Designing an antibody against a DUF370 domain-containing protein

How does an antibody grip a surface crowded with charge? Our target, a DUF370 domain-containing protein from Eubacteriales, presents many carboxylates, a few basic groups and some hydrophobic side chains among them. Charged groups are comfortable in water, so a binder that covers them must offer something in return.

Here is the target: MFLHIGGDVVVPIKNVIAIMDLESTTLSKDTRDFLAIAEEEGFIENISDDIPKSFIITEIDKKSKIYLSPISSTTLQKRSGFIDGISNVK

And here is the starting antibody Fv: VH: EVQLVESGGGLVQPGGSLRLSCAASGFKSDRAYMNWVRQAPGKGLEWVGQIEIFGKTSTTHYAESVKGRFTISRDDSKNSLYLQMNSLKTEDTAVYYCARANPFQPGRFDYWGQGTTVTVSS VL: DIVMTQTPLSLSVTPGQPASISCKSSQSLEDEAGVTKLNWVLQKPGQSPQRLIYEVSDRASGVPDRFSGSGSGTDFTLKISRVEAEDVGVYYCMQGLEGFTFGQGTKLEIK

Backbone model:
Amino acid sequence: MFLHIGGDVVVPIKNVIAIMDLESTTLSKDTRDFLAIAEEEGFIENISDDIPKSFIITEIDKKSKIYLSPISSTTLQKRSGFIDGISNVK
Amino acid sequence: EVQLVESGGGLVQPGGSLRLSCAASGFKSDRAYMNWVRQAPGKGLEWVGQIEIFGKTSTTHYAESVKGRFTISRDDSKNSLYLQMNSLKTEDTAVYYCARANPFQPGRFDYWGQGTTVTVSS
Amino acid sequence: DIVMTQTPLSLSVTPGQPASISCKSSQSLEDEAGVTKLNWVLQKPGQSPQRLIYEVSDRASGVPDRFSGSGSGTDFTLKISRVEAEDVGVYYCMQGLEGFTFGQGTKLEIK
């Protein structure tokens, strides 16, 4: 079962660790530091030319990857049916 | 590996124009904060301007000393950044560096080029 | 305009000894989110500038833990616990609150 996260990109739902909201005006320092380090280490993949609304943390074959998606975290959570740990976090 | 290579420096007379290039490799320039920083001979660092690149959109900011004379632009097909310098003054004589800032922290200049030298003769 | 003032402008240190560099801003560097926009950059002799410390105290990747940053408000400090020969160069503080402004630089030399 796959989740479409924008553009031509799909990921297996079983590999999705978290779906997080990405609003530049509301990001905490801890979130910005995490994303900055992830960018520096080459873990971030930009899906489209649009301004991202969410980021998706995945693990595939013991390799972590973070996708920047133009699709809102709320929409992705609805599409995935992946609600347990993510739907309880704002 | 991330690499930034500046070019286009040279000797120019006051009132003249020059265009510097910053060729990027090892990352896509469609998502970056890109900066120009200069250093006059024997002097410290001076920020010149920044372009925030995100897909097809971009926003530029400039130091007051260059506002209205310098313009930052990009060419995604060549993964390149440009600094167009007009109405040059002798005080614009410097080594010009391009620098990539982290897209989540625009003051975090993670990568710097080797610089290109601009001399404005008096 | 935010003015950044570094002291000392030159520093000569015996290898293995500590070094301390002060940076003062003309106004608070704290933004609306409570983040302090003070960074440090190193320029080694004959080289381009390189990353060092971000947001007062966050070491850039690959920077040894003998480098530490501290401070708040308008007063900031860069410390090197044990200076090594490879640490020679000019250290710049930089504000990132309104555009970017560098201090004058502090030249570190080995005795």

HC and LC mark the antibody's heavy and light chains, and numbering is sequential along each chain. Every structure and change in binding comes from computation, with nothing measured at the bench. Each mutant is compared with its parent, the best design so far.

We begin with glutamine in place of HC Arg100, which forms a salt bridge with target Glu39. Predicted binding is essentially unchanged, and the parent stays. Glutamine finds no steady partner, suggesting that this bridge is dispensable.

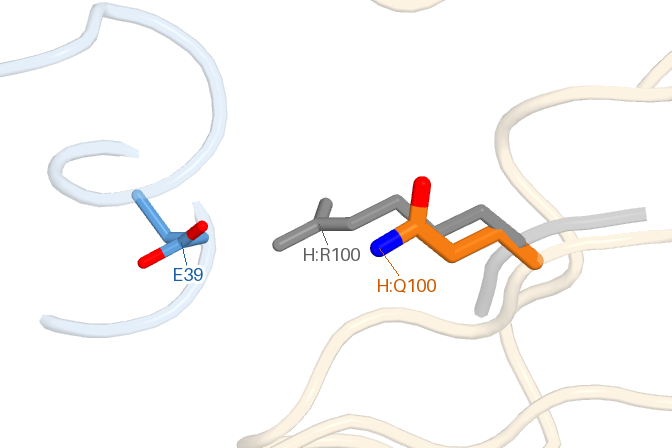
Glutamine (orange) in place of HC Arg100 (gray), with target Glu39 (blue). Each close-up shows one of several predicted models, with close polar atoms joined by dashes; only those that persist from model to model count as bonds in the text.

Next come asparagine in place of HC Gln105, which hydrogen-bonds to target Asp33 and rests on Ala36, and isoleucine in place of LC Thr36, which has no steady contact. Predicted binding holds level, and neither is kept. The shorter asparagine only grazes Asp33, so glutamine's bond seems worth little.

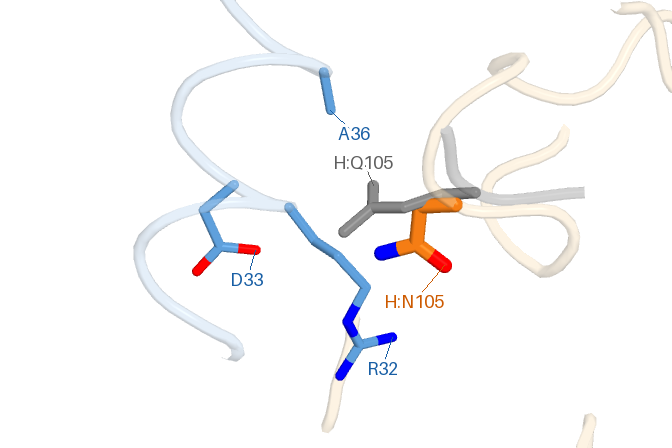
Asparagine in place of HC Gln105, with target Arg32, Asp33 and Ala36.

Now consider leucine in place of HC Arg108 and glutamine in place of LC Glu55. The arginine touches target Ala36 and pairs with Glu40; the glutamate pairs with target Lys29 and Arg32, close to Asp33. Predicted binding is sharply reduced. No reliable pose emerges, so lost salt bridges are only a plausible cause, and neither replacement can be singled out.

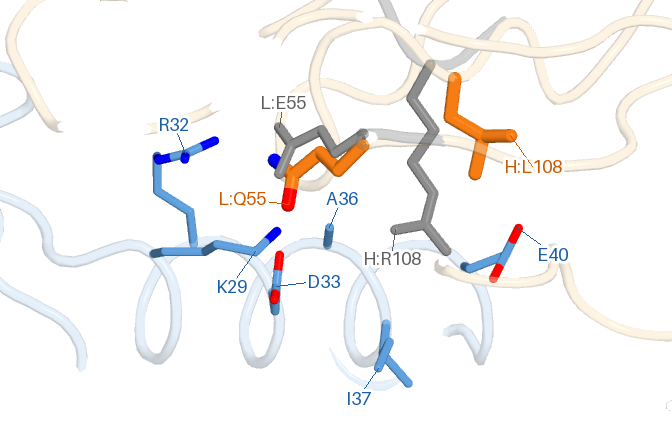
Leucine in place of HC Arg108 and glutamine in place of LC Glu55, laid onto the parent's pose, with target Lys29, Arg32 and Glu40.

Another mutant has lysine in place of HC Gln105, the partner of target Asp33, and asparagine in place of LC Asp58, which pairs with target Lys29 near Asp33. Together they reduce predicted binding. The pose is uncertain, though losing a carboxylate beside Lys29 may matter.

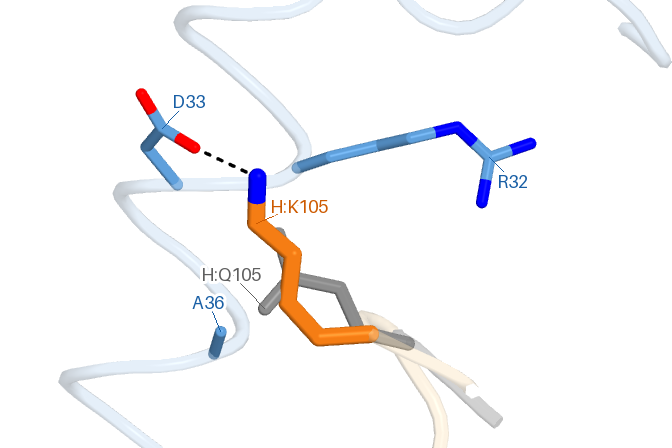
Lysine in place of HC Gln105, with target Arg32, Asp33 and Ala36.

HC Asn102 lies against target Ala36 and hydrogen-bonds to its backbone. With serine in its place, predicted binding is about the same, and the parent stands. Serine makes no steady contact, but the pose shifts and HC Arg31 takes over target Glu39 from HC Arg100, perhaps compensating.

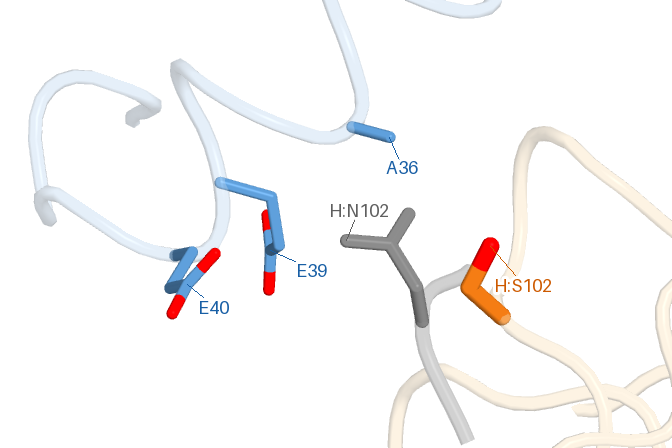
Serine in place of HC Asn102, with target Ala36, Glu39 and Glu40.

What about isoleucine in place of that same HC Asn102, with threonine in place of HC Pro103, which leans on target Glu39? Predicted binding is reduced. Two beta-branched residues might reshape the loop, but there is no trustworthy pose to check.

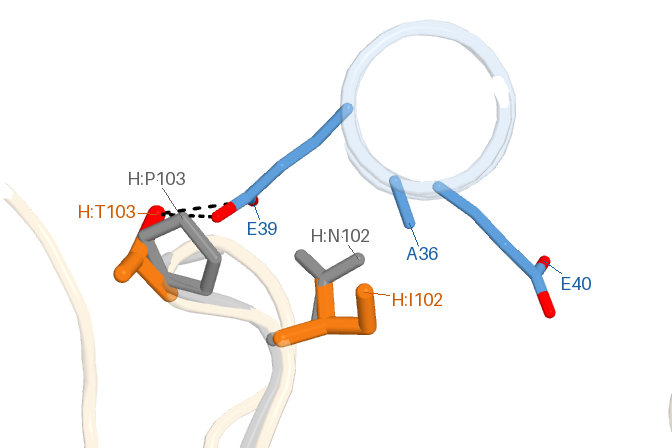
Isoleucine and threonine in place of HC Asn102 and Pro103, with target Ala36, Glu39 and Glu40.

Then we have lysine in place of HC Arg31, which lies against target Asn46 and Leu68. The reduction in predicted binding is large, and the antibody cannot be placed with confidence. Since the charge is preserved, arginine's reach or its flat, hydrogen-bonding guanidinium group probably matters.

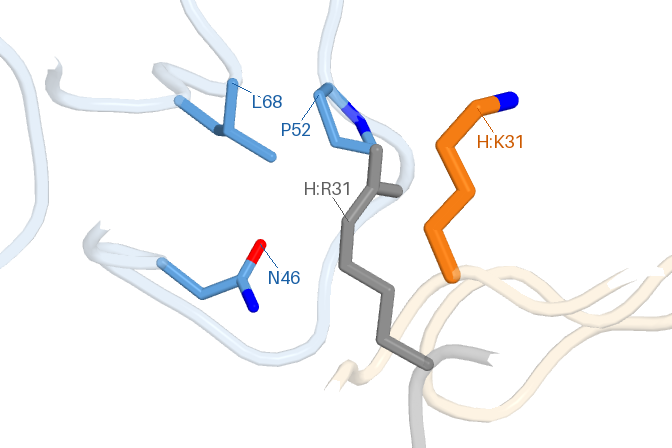
Lysine in place of HC Arg31, with target Asn46, Pro52 and Leu68.

Histidine in place of HC Gly55, which grazes target Asp49, comes with phenylalanine in place of LC Ser61, which brushes target Glu40 and Glu41. This pair reduces predicted binding. Either ring might crowd the interface, but the pose is too uncertain to tell.

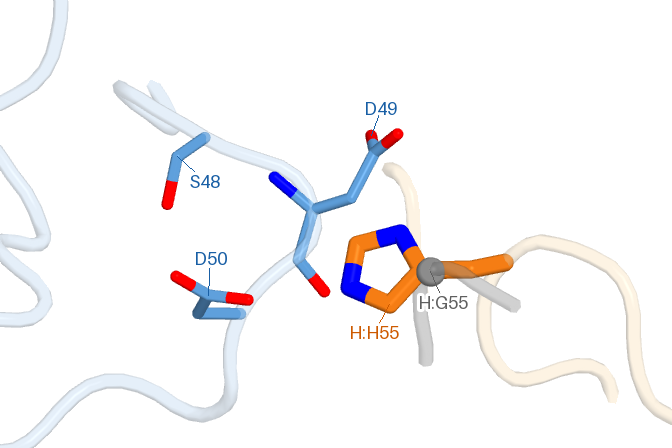
Histidine in place of HC Gly55, with target Ser48, Asp49 and Asp50.

Still on the starting design, we take lysine alone in place of HC Gln105, beside target Asp33 and Ala36. Predicted binding is improved, and this becomes the parent. Lysine lies along target Arg32 and forms a salt bridge with Asp33; that reach and polar contact apparently outweigh the nearby positive charge of Lys29. The earlier loss with this lysine therefore points to its companion, asparagine in place of LC Asp58.

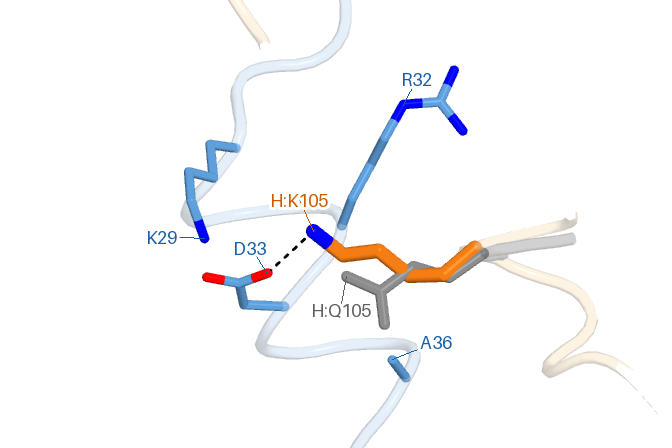
Lysine in place of HC Gln105, with target Lys29, Arg32, Asp33 and Ala36.

We return to HC Gly55, at the fringe of target Asp49, with asparagine in its place. Predicted binding is unchanged, so glycine stays. Asparagine touches Asp49 and hydrogen-bonds to target Asn46 and the Ser48 backbone, but these bonds may merely repay the cost of shedding water.

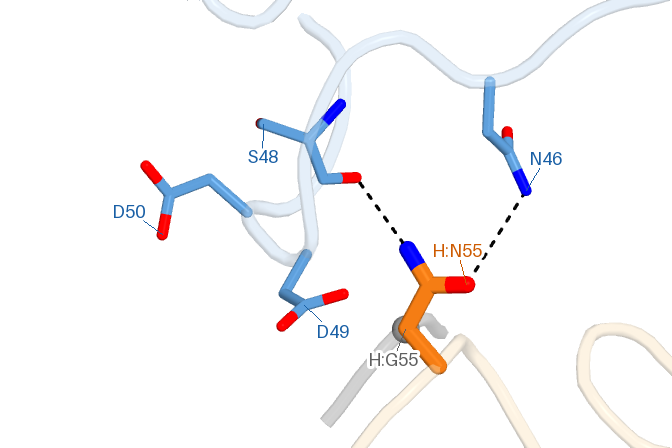
Asparagine in place of HC Gly55, with target Asn46, Ser48 and Asp49.

Next are lysine in place of HC Asp30, now hydrogen-bonded to target Asn46, and arginine in place of HC Thr57, which has no steady partner. The pair improves predicted binding, and both carry forward. HC Arg57 reaches target Ile51, while HC Lys30 makes no lasting contact. Added positive charge plausibly suits this acidic surface, though we cannot divide the credit.

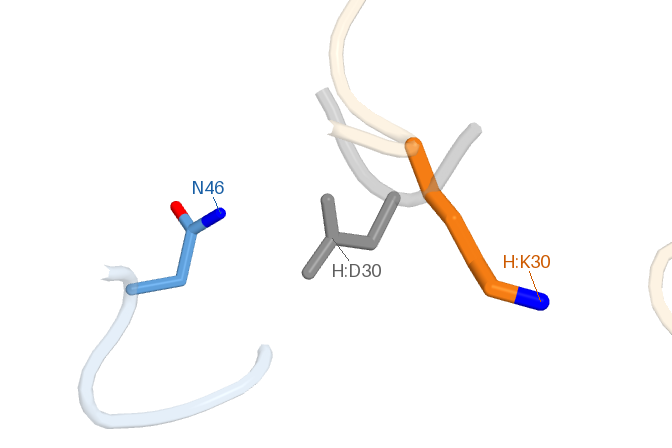
Lysine in place of HC Asp30, with target Asn46.

Now take tyrosine in place of HC Pro103, which rests on target Glu39, and glutamine in place of HC Asp110, which has no steady contact in this parent. Predicted binding is greatly improved, giving a new parent. Yet tyrosine holds nothing steadily, and glutamine only skims target Glu40. The gains appear elsewhere: the backbones of HC Lys30 and Arg31 hydrogen-bond to target Glu39, and HC Lys28 meets target Glu41. Removing a rigid proline, a negative charge, or both may let that neighbouring loop settle.

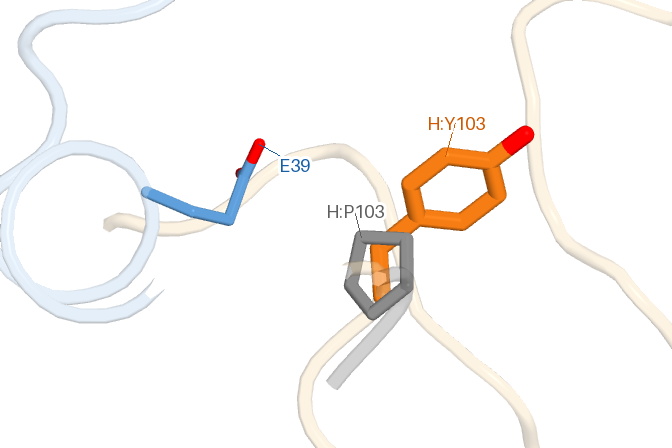
Tyrosine in place of HC Pro103, with target Glu39.

HC Phe54 sits against target Asn46, Asp49, Pro52 and Leu68. With leucine in its place, predicted binding is greatly reduced. Leucine contacts only target Ile51, and the backbone bonds to Glu39 disappear. The broad ring seems to brace the interface in a way leucine cannot.

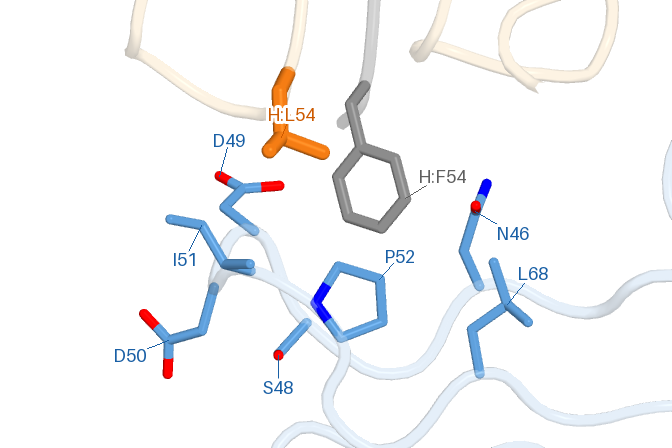
Leucine in place of HC Phe54, with target Asn46, Asp49, Ile51, Pro52 and Leu68.

Consider tyrosine in place of HC Lys105, which touches target Arg32 and pairs with Asp33. Predicted binding is much the same, and lysine remains. Tyrosine also lies on Arg32 and hydrogen-bonds to Asp33, suggesting that reach and a polar tip count for more than charge.

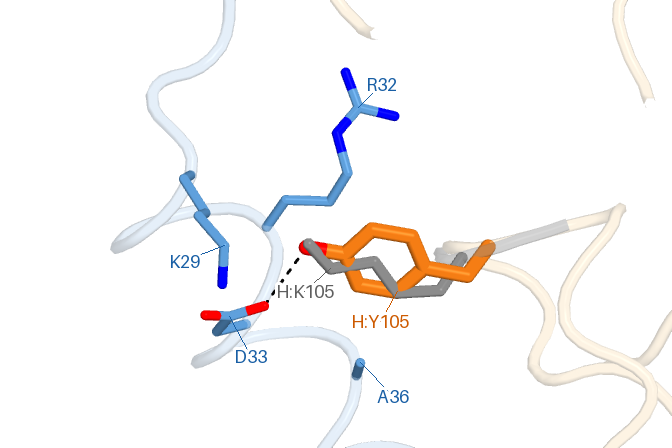
Tyrosine in place of HC Lys105, with target Arg32, Asp33 and Ala36.

Serine in place of HC Lys56, which touches target Asp49 and makes a backbone hydrogen bond with it, comes with aspartate in place of HC Gln110, at the edge of target Glu40. Predicted binding is steeply reduced. The pose shifts, serine scarcely reaches Asp49, and aspartate presses its charge against Glu40. Repulsion would fit the earlier gain on removing this aspartate, but neither mutant isolates it.

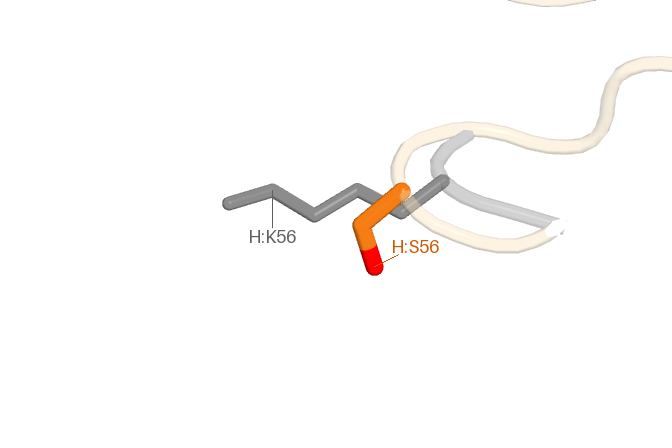
Serine in place of HC Lys56, with the parent laid onto the new pose.

Then come proline in place of HC Lys28, which rests on target Glu41, and alanine in place of HC Gly55, which brushes target Asn46 and Asp49. We see reduced predicted binding. Proline meets target Gly42, alanine adds little contact, and the backbone bonds to Glu39 vanish. Either replacement could be restricting a loop's shape.

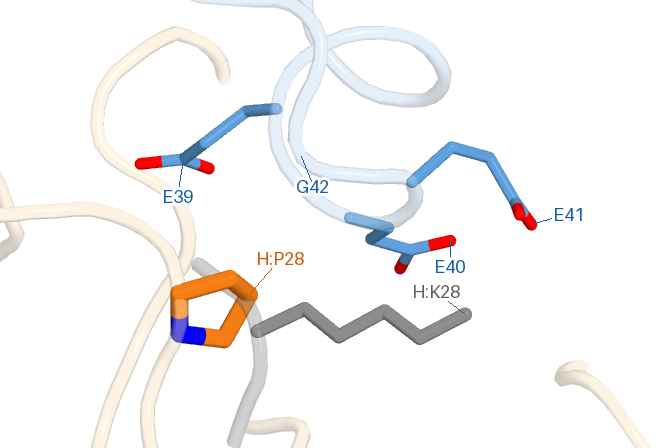
Proline in place of HC Lys28, with target Glu39, Glu41 and Gly42.

In this parent, HC Arg31 forms a salt bridge with target Glu39 and hydrogen-bonds to Asn46 and the Ile44 backbone. Methionine in its place reduces predicted binding. It fits against target Glu39, Ile44 and Leu68, but packing apparently cannot make up for the guanidinium's polar network.

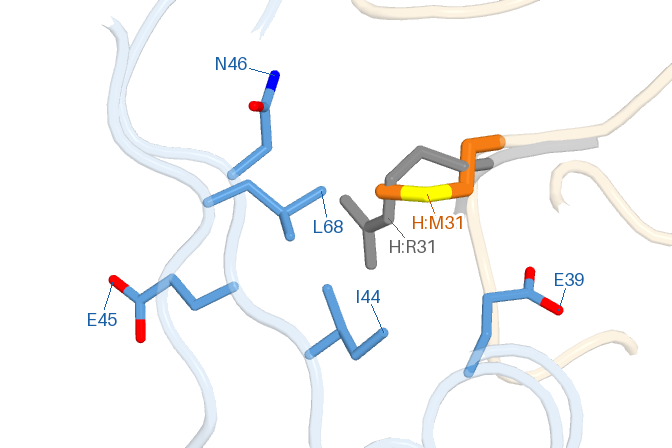
Methionine in place of HC Arg31, with target Glu39, Ile44, Asn46 and Leu68.

The best design thus carries five HC replacements: lysine in place of Asp30, arginine in place of Thr57, tyrosine in place of Pro103, lysine in place of Gln105 and glutamine in place of Asp110. Its predicted binding is greatly improved over the start, and its interface is modelled with confidence.

Here is its sequence: VH: EVQLVESGGGLVQPGGSLRLSCAASGFKSKRAYMNWVRQAPGKGLEWVGQIEIFGKRSTTHYAESVKGRFTISRDDSKNSLYLQMNSLKTEDTAVYYCARANYFKPGRFQYWGQGTTVTVSS VL: DIVMTQTPLSLSVTPGQPASISCKSSQSLEDEAGVTKLNWVLQKPGQSPQRLIYEVSDRASGVPDRFSGSGSGTDFTLKISRVEAEDVGVYYCMQGLEGFTFGQGTKLEIK

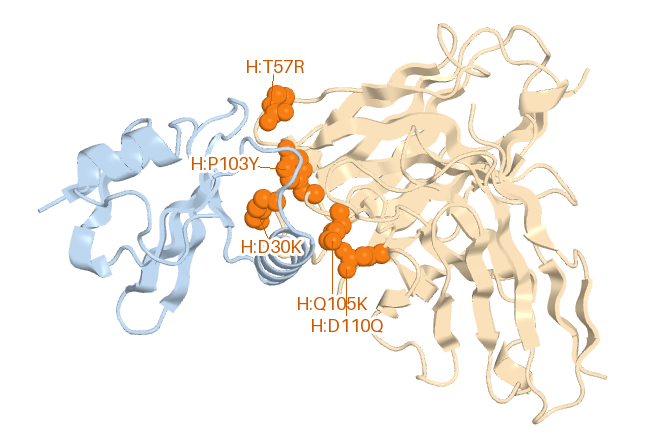
The final complex, with the target pale blue, the antibody pale orange and the replaced side chains as orange spheres.

What does this target want? The predictions favor arginine at HC 31, linking target Glu39, Ile44 and Asn46, and phenylalanine at HC 54, against target Pro52 and Leu68. HC Phe104, never varied, covers target Leu35, Ile44 and Leu68. At HC 105 they favor a long side chain with a polar tip, lysine or tyrosine, spanning target Arg32 and Asp33.

With less certainty, because the replacements come in pairs, they favor removing carboxylates at HC 30 and 110 while keeping those at LC 55 and 58, which face target Lys29. They argue against trading HC Arg31 for charge or packing alone, shrinking HC Phe54, or disturbing the loop whose backbone holds target Glu39.